Target, a bacterial DUF1844 domain-containing protein (possibly a single domain of it): MEEKERREELPPVNFSMFVLSLNTSALVHLGELPDPHTQEKKKNLPLAKQTIDILDMLKEKTRGNLTREEEKLLDSILYELRMIFLRVSGQ

Starting nanobody (VHH): EVQLVESGGGLVQPGRSLTLSCAASGFSVSRFIPGWYRQAPGKQRELVAAIYGDRTNYADSVKGRFTISRDNAKNSIYLQMNSLRPEDTALYYCAALIWEGTLDIYWGQGTQVTVSS

Predicted starting complex, target first:
């Protein structure tokens, strides 16, 4: 366990973990989560927009090729991020 | 070119109702979130309501009194405002978040709602 776990300290890359990492980045740029380096919440809407565009591109490029759980996760992430972007862009 | 044109604002007495309309054009109806914002004098603009698919979202101050809807055949978005209060007085904007190629938000010109005796 120890030797094999250390060589595989990071979990195997899978689609769900990848889109969750992008979701976290988008939330930081939307000012919903603190920046891990500064610990401050600060909006960067251009970077939030870019991250959401990447997630939308992934949805298009993976059409017909996701498990039901992966599709529901990605749709839920996009729903929430788009709603937050709409709310904060008008402020 | 995306165009959003609001109508239906006006002066109304407290407790009355008003329906705002937004005629939308220049984009595909499948990839957008319409919403309504308002800005009262001296205050920040706030999202009042949005509709995404079958899900609606409302500001706490209007929940239960306002209803957002859309008619895809007419490319129109509506805000039904019931039980209006003086604090609802604001310039109301139609907005659309659109993701055709890239995520963008578009704004209408605004329509004034004044609630006063």
């Amino acid at each position: 366990m120890e030797e094999k776990e250390r060589r595989e300290e990071l979990p195997p890359v899978n689609f769900s973990m990848f889109v969750l990492s992008l979701n976290t980045s988008a939330l930081v740029h939307l000012g919903e989560l603190p920046d891990p380096h500064t610990q401050e919440k600060k909006k960067n809407l251009p970077l939030a927009k870019q991250t959401i565009d990447i997630l939308d591109m992934l949805k298009e490029k993976t059409r017909g090729n996701l498990t039901r759980e992966e599709e529901k996760l990605l749709d839920s992430i996009l729903y929430e991020l788009r709603m937050i972007f709409l709310r904060v862009s008008g402020q | 070119e995306v165009q959003l044109v609001e109508s239906g604002g006006g002066l109304v007495q407290p407790g009355r109702s008003l329906t705002l309309s937004c005629a939308a054009s220049g984009f595909s109806v499948s990839r957008f979130i319409p919403g309504w914002y308002r800005q009262a004098p001296g205050k920040q603009r706030e999202l009042v309501a949005a509709i995404y698919g079958d899900r609606t979202n409302y500001a706490d101050s209007v929940k239960g009194r306002f209803t957002i809807s859309r008619d895809n055949a007419k490319n129109s978005i509506y805000l039904q405002m019931n039980s209006l209060r003086p604090e609802d007085t604001a310039l109301y904007y139609c907005a659309a978040l659109i993701w055709e190629g890239t995520l963008d938000i578009y704004w209408g010109q605004g329509t004034q709602v004044t609630v006063s005796s």

The site is almost entirely helical. One stretch of the target contributes Lys49, Ile52, Asp53 and Asp56, and another contributes Tyr79, Arg82, Met83, Phe85, Leu86, Arg87, Ser89 and Gly90, followed by the loop residue Gln91. Numbering runs sequentially along each chain and follows no antibody scheme.

Each step makes one mutation in the template, the best nanobody so far, and compares the two. All structures and binding effects here are computed rather than measured, so they may be mistaken.

## Step 1: R31W

What happens when tryptophan replaces Arg31 in CDR1?

Result: Predicted affinity falls sharply. Arg31 forms a salt bridge with target Glu60, despite lying near the target's positive Arg63. Tryptophan cannot keep that charge pairing, which may matter, but the variant cannot be placed reliably enough to tell.

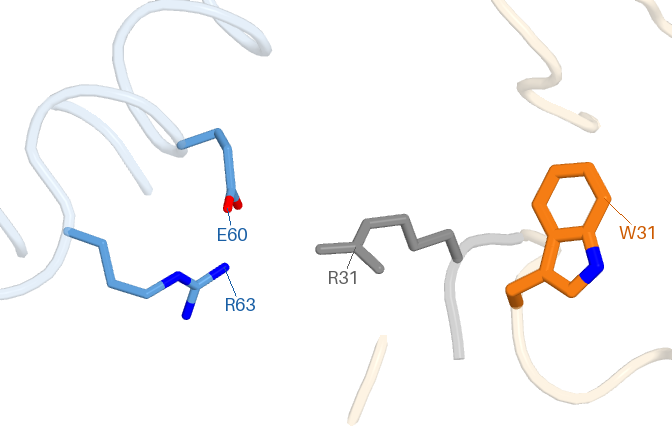
R31W near target Glu60 and Arg63, with the old side chain in gray, the new one in orange and target residues in blue. The close-ups each come from a single predicted structure, whose polar contacts are dashed; the text goes by what most predictions agree on, which may be fewer bonds.

## Step 2: I105L

Does it matter whether CDR3 position 105 holds isoleucine or leucine?

Result: I105L is predicted to improve binding and joins the template. Isoleucine touches target Leu86 and Ser89, while leucine touches only Ser89. The contacts do not explain the gain, though leucine's different branching may fit more comfortably.

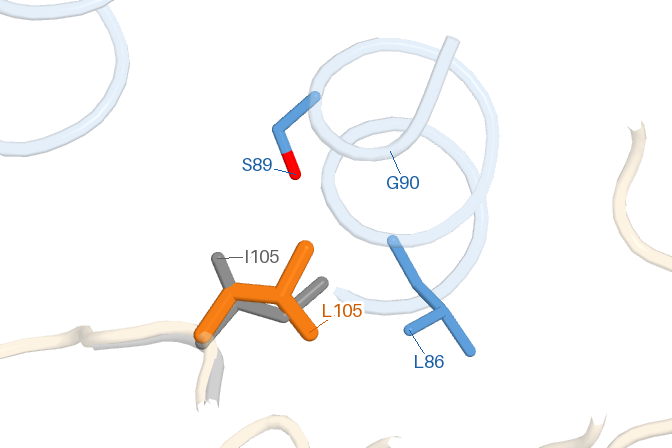
I105L beside target Leu86, Ser89 and Gly90.

## Step 3: Y52W

How does a larger aromatic ring fare in place of CDR2 Tyr52?

Result: Y52W comes out far behind in the prediction. Tyrosine lies against target Tyr79, Arg82 and Met83 and hydrogen-bonds to Arg82, whereas tryptophan keeps only Tyr79. Binder Ala50 gains contact with target Met83, but binder Asn57 loses a hydrogen bond to target Tyr79. The larger ring seems to fit this surface poorly.

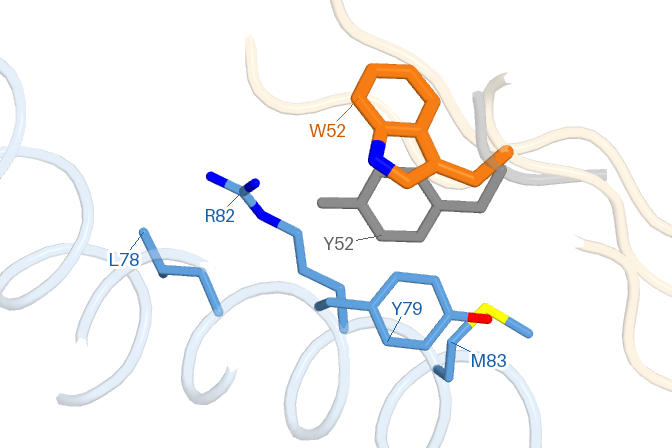
Y52W with target Leu78, Tyr79, Arg82 and Met83.

## Step 4: L97I

What follows from exchanging Leu97 in CDR3 for its isomer, isoleucine?

Result: Computed binding goes down steeply. Leucine meets target Arg82, Phe85 and Leu86, and isoleucine loses Phe85. The two are equal in size, so branching closer to the backbone probably keeps the side chain from reaching that ring.

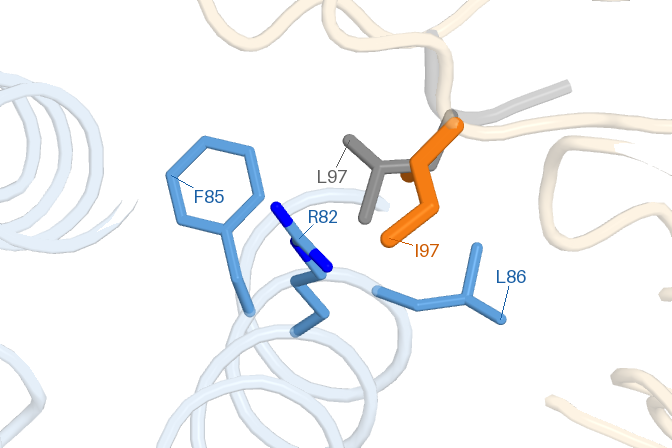
L97I with target Arg82, Phe85 and Leu86.

## Step 5: W99D

How does the design respond to aspartate in place of CDR3 Trp99?

Result: W99D is predicted to impair binding severely. Tryptophan rests against target Arg82, while the variant has no dependable modelled position. An acid might seem a natural partner for arginine, but aspartate may be too short to cover it and may be repelled by target Asp53 and Asp56.

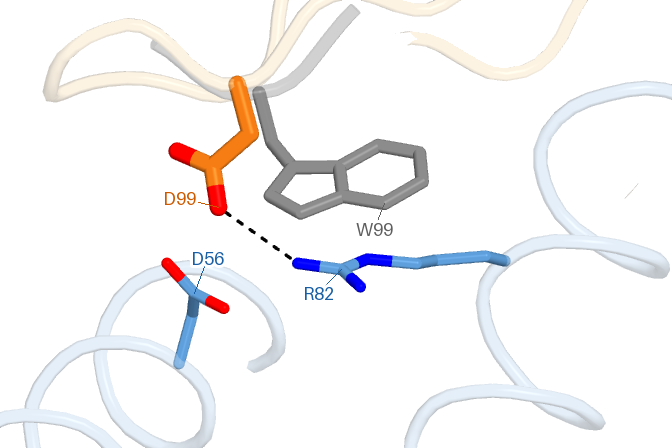
W99D near target Asp56 and Arg82.

## Step 6: Y52D

What does a small acidic side chain do at CDR2 position 52?

Result: With Y52D, predicted affinity falls a long way. Aspartate still touches target Tyr79 but gives up tyrosine's contacts with target Arg82 and Met83, and binder Asn57 again loses its hydrogen bond. Tryptophan causes the same losses, suggesting that tyrosine's particular shape matters.

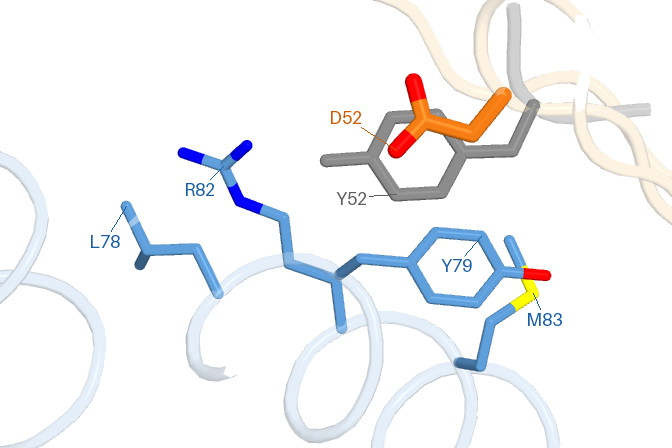
Y52D with target Leu78, Tyr79, Arg82 and Met83.

## Step 7: W99Q

What if CDR3 Trp99 becomes a neutral, polar glutamine?

Result: Computed binding is about level, and the template keeps tryptophan. Glutamine retains contact with target Arg82, adds Asp56, and hydrogen-bonds to Asp53 and Arg82. Losses elsewhere may offset this: binder Ile33 leaves target Met83, and binder Arg31 loses a salt bridge to target Asp56, although it also escapes the like charge of Arg82.

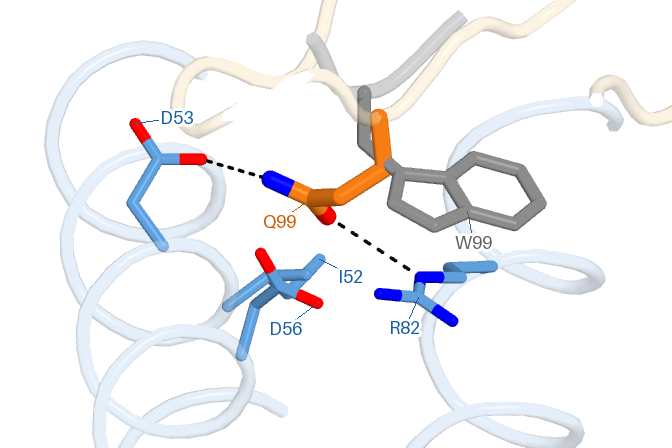
W99Q among target Ile52, Asp53, Asp56 and Arg82.

## Step 8: W99R

How does a positive charge fare at the same CDR3 position?

Result: The prediction puts W99R far behind. Arginine forms salt bridges with target Asp53 and Asp56, but replaces tryptophan's packing against target Arg82 with a close approach of like charges. Binder Arg31 and Ile33 lose the same contacts as with glutamine, so repulsion from Arg82 is a plausible reason for the difference.

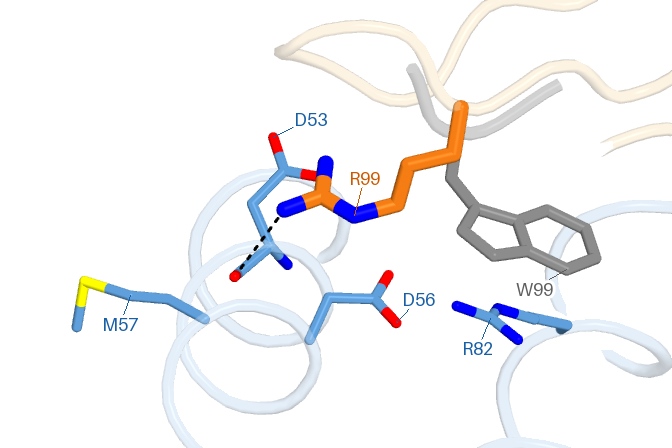
W99R among target Asp53, Asp56, Met57 and Arg82.

## Step 9: T102S

What is the effect of removing a methyl group from CDR3 Thr102 to leave serine?

Result: Predicted affinity hardly moves, and threonine stays. Threonine touches target Lys49 and hydrogen-bonds to Asp53. Serine bonds to Lys49 instead, while binder Asp104 loses its salt bridge to that lysine. The polar contacts appear to rearrange at little net cost.

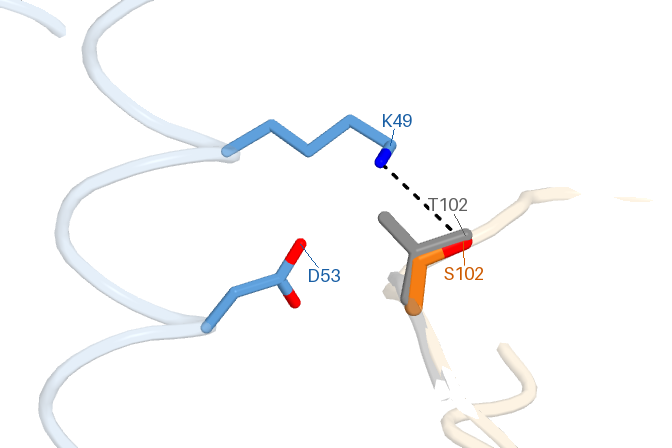
T102S beside target Lys49 and Asp53.

## Step 10: P34M

What happens when methionine takes the place of Pro34 in CDR1?

Result: Predicted affinity rises, and P34M joins I105L in the template. Neither residue makes steady contact with the target, so the effect is probably indirect, perhaps through a backbone freed from proline's ring. Binder Ala50 gains contact with target Met83, and binder Arg31 loses both its salt bridge to target Asp56 and its unfavorable closeness to Arg82. Binder Tyr52 also loses its hydrogen bond to that arginine.

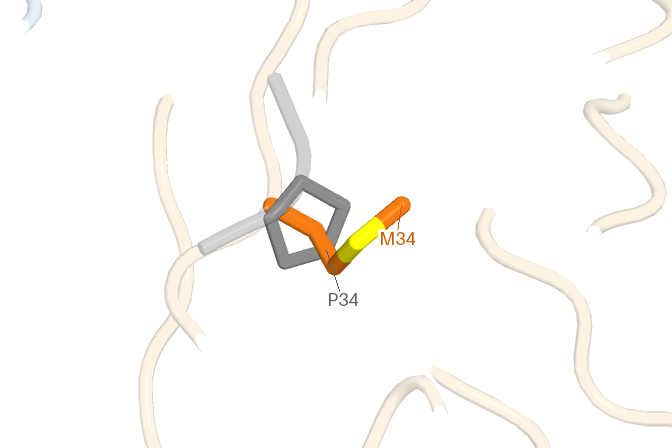
P34M, with no target residue close enough to be drawn.

## Step 11: Y52W with Met34

How does tryptophan at CDR2 position 52 fare now that the template carries Met34?

Result: Computed binding goes down. Here tyrosine touches only target Tyr79, and tryptophan adds Arg82. Binder Gln44 and Thr102 also pick up target Gln91 and Lys49, respectively. These added contacts do not explain the decline, but tyrosine is preferred in both backgrounds.

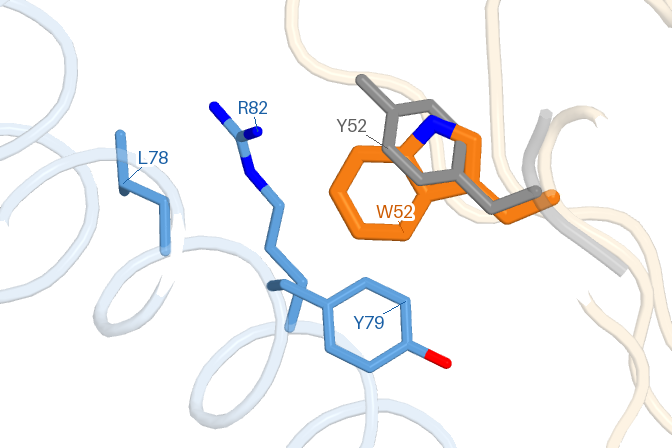
Y52W with target Leu78, Tyr79 and Arg82.

## Step 12: A50Y

What comes of enlarging Ala50 in CDR2 to tyrosine?

Result: A50Y is predicted to impair binding. Tyrosine keeps alanine's contact with target Met83 and extends to Leu86, but binder Asn57 loses its own contact with Met83. The ring may reach farther at the price of crowding a neighbor.

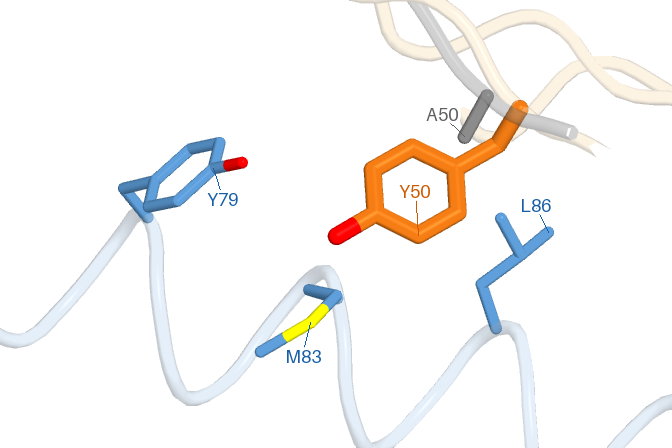
A50Y with target Tyr79, Met83 and Leu86.

## Step 13: D104E

Does lengthening CDR3 Asp104 to glutamate make a difference?

Result: The two come out about even in the prediction, so aspartate stays. Its salt bridge with target Lys49 gives way to a glancing contact. This charge pair may contribute little overall, as is common where water competes for both partners.

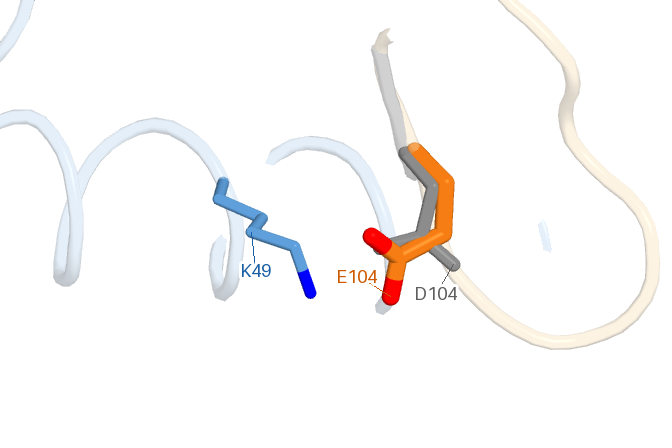
D104E beside target Lys49.

## Step 14: L105Q

How does glutamine compare with leucine at CDR3 position 105?

Result: Predicted affinity falls heavily with L105Q. Packing against target Ser89 becomes a hydrogen bond, and the nanobody shifts on the target. Target Lys49 loses both its hydrogen bond to the backbone of binder Leu103 and its salt bridge with binder Asp104. A nonpolar residue here seems to help seat the loop.

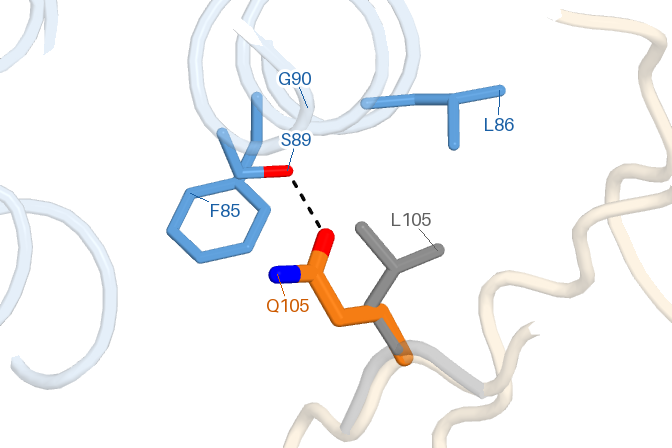
L105Q with target Phe85, Leu86, Ser89 and Gly90.

## Step 15: F32Y

What does adding a hydroxyl to Phe32 in CDR1 do?

Result: F32Y leaves computed binding essentially unchanged and is not carried forward. Neither ring touches the target consistently, which probably explains the tolerance.

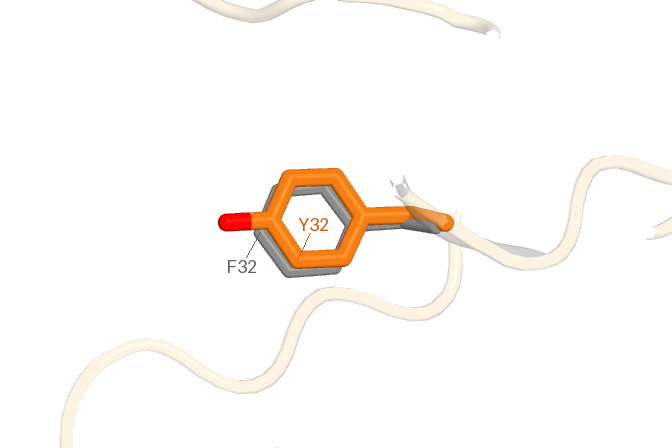
F32Y, with no target residue near enough to show.

## Step 16: L103K

What if lysine replaces Leu103 in CDR3?

Result: L103K comes out far behind in the prediction. Leucine's side chain nestles against target Ile52 and Phe85, while its backbone hydrogen-bonds to Lys49 and Asp53. The variant's placement is uncertain, but a positive charge probably suits neither this hydrophobic patch nor the target's nearby Lys49 and Arg82.

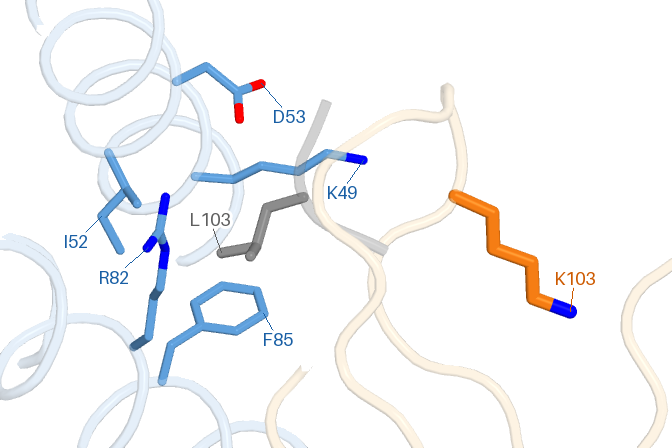
L103K laid onto the template's pose, with target Lys49, Ile52, Asp53, Arg82 and Phe85.

## Step 17: L97V

How does the smaller valine fare in place of CDR3 Leu97?

Result: Computed binding goes down. Valine keeps target Leu86 but loses Arg82 and Phe85. Both replacements at this position miss Phe85, which supports a need for leucine's reach. The contacts do not explain why valine costs less than isoleucine does in the earlier template.

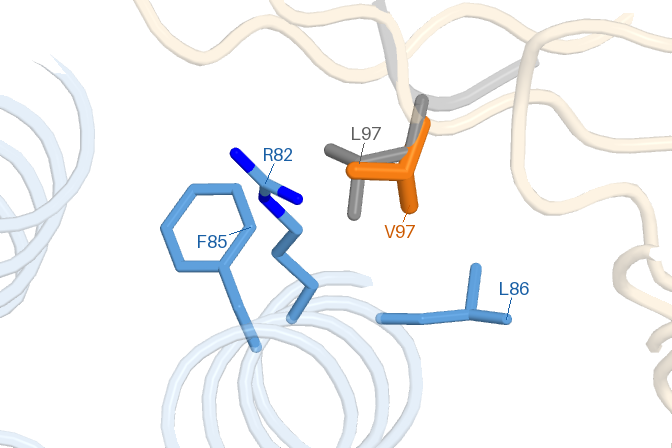
L97V with target Arg82, Phe85 and Leu86.

## Step 18: I33V

What follows from shortening Ile33 in CDR1 to valine?

Result: Predicted affinity falls. Isoleucine spans target Arg82 and Met83, while valine reaches only Met83. The extra carbon appears to supply useful packing against the arginine.

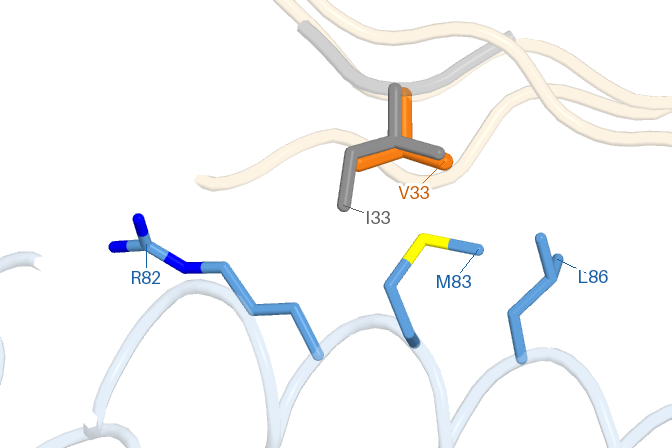
I33V with target Arg82, Met83 and Leu86.

## Step 19: L103I

How does isoleucine compare with leucine at CDR3 position 103?

Result: Predicted binding holds about steady, and the template keeps leucine. Isoleucine preserves the contacts with target Ile52 and Phe85 and the backbone hydrogen bond to Asp53. It loses the backbone bond to target Lys49 but leans against that residue and Arg82. Either isomer seems able to cover the patch.

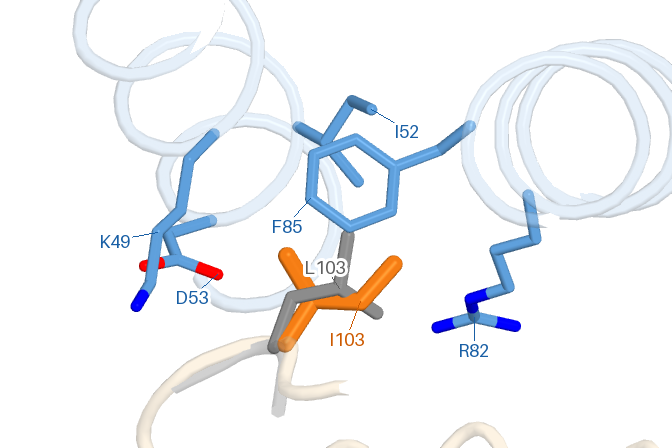
L103I with target Lys49, Ile52, Asp53, Arg82 and Phe85.

## What the target wants

The best design overall carries I105L and P34M. It comes out far ahead of the start in the prediction, and its interface is modelled with confidence.

Final nanobody: EVQLVESGGGLVQPGRSLTLSCAASGFSVSRFIMGWYRQAPGKQRELVAAIYGDRTNYADSVKGRFTISRDNAKNSIYLQMNSLRPEDTALYYCAALIWEGTLDLYWGQGTQVTVSS

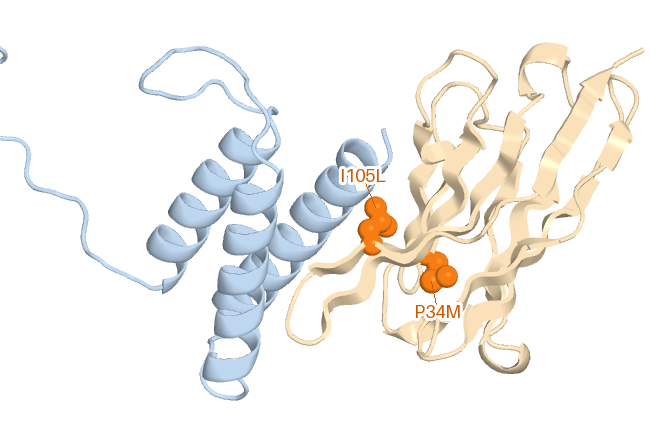
The whole final complex, with the target in pale blue, the binder in pale orange and the changed side chains, Met34 and Leu105, as orange spheres.

The predictions favor closely fitted nonpolar side chains in CDR3: leucine at 97 against target Arg82, Phe85 and Leu86, leucine or isoleucine at 103 over target Ile52 and Phe85, and leucine at 105 beside target Ser89. Around target Tyr79, Arg82 and Met83, they favor the binder's Ile33, a small Ala50 and Tyr52, with methionine preferred to proline at the noncontacting position 34. Framework Tyr37, Arg45 and Leu47 cover the target's C-terminal end, though no mutation tests them.

At the charged part of the site, the predictions favor a neutral binder residue at 99, either tryptophan or glutamine, and tolerate conservative changes at 102 and 104. Arginine is strongly preferred to tryptophan at 31 in the starting design, although it makes no steady contact in the final one.

The binder changes to avoid, by these predictions, are a charge at 99, lysine at 103, glutamine at 105, branching next to the backbone at 97, shortening at 33, a bulky ring at 50, and tryptophan or aspartate at 52. A new hydrogen bond or salt bridge is best judged together with the packing it displaces and the charges around it.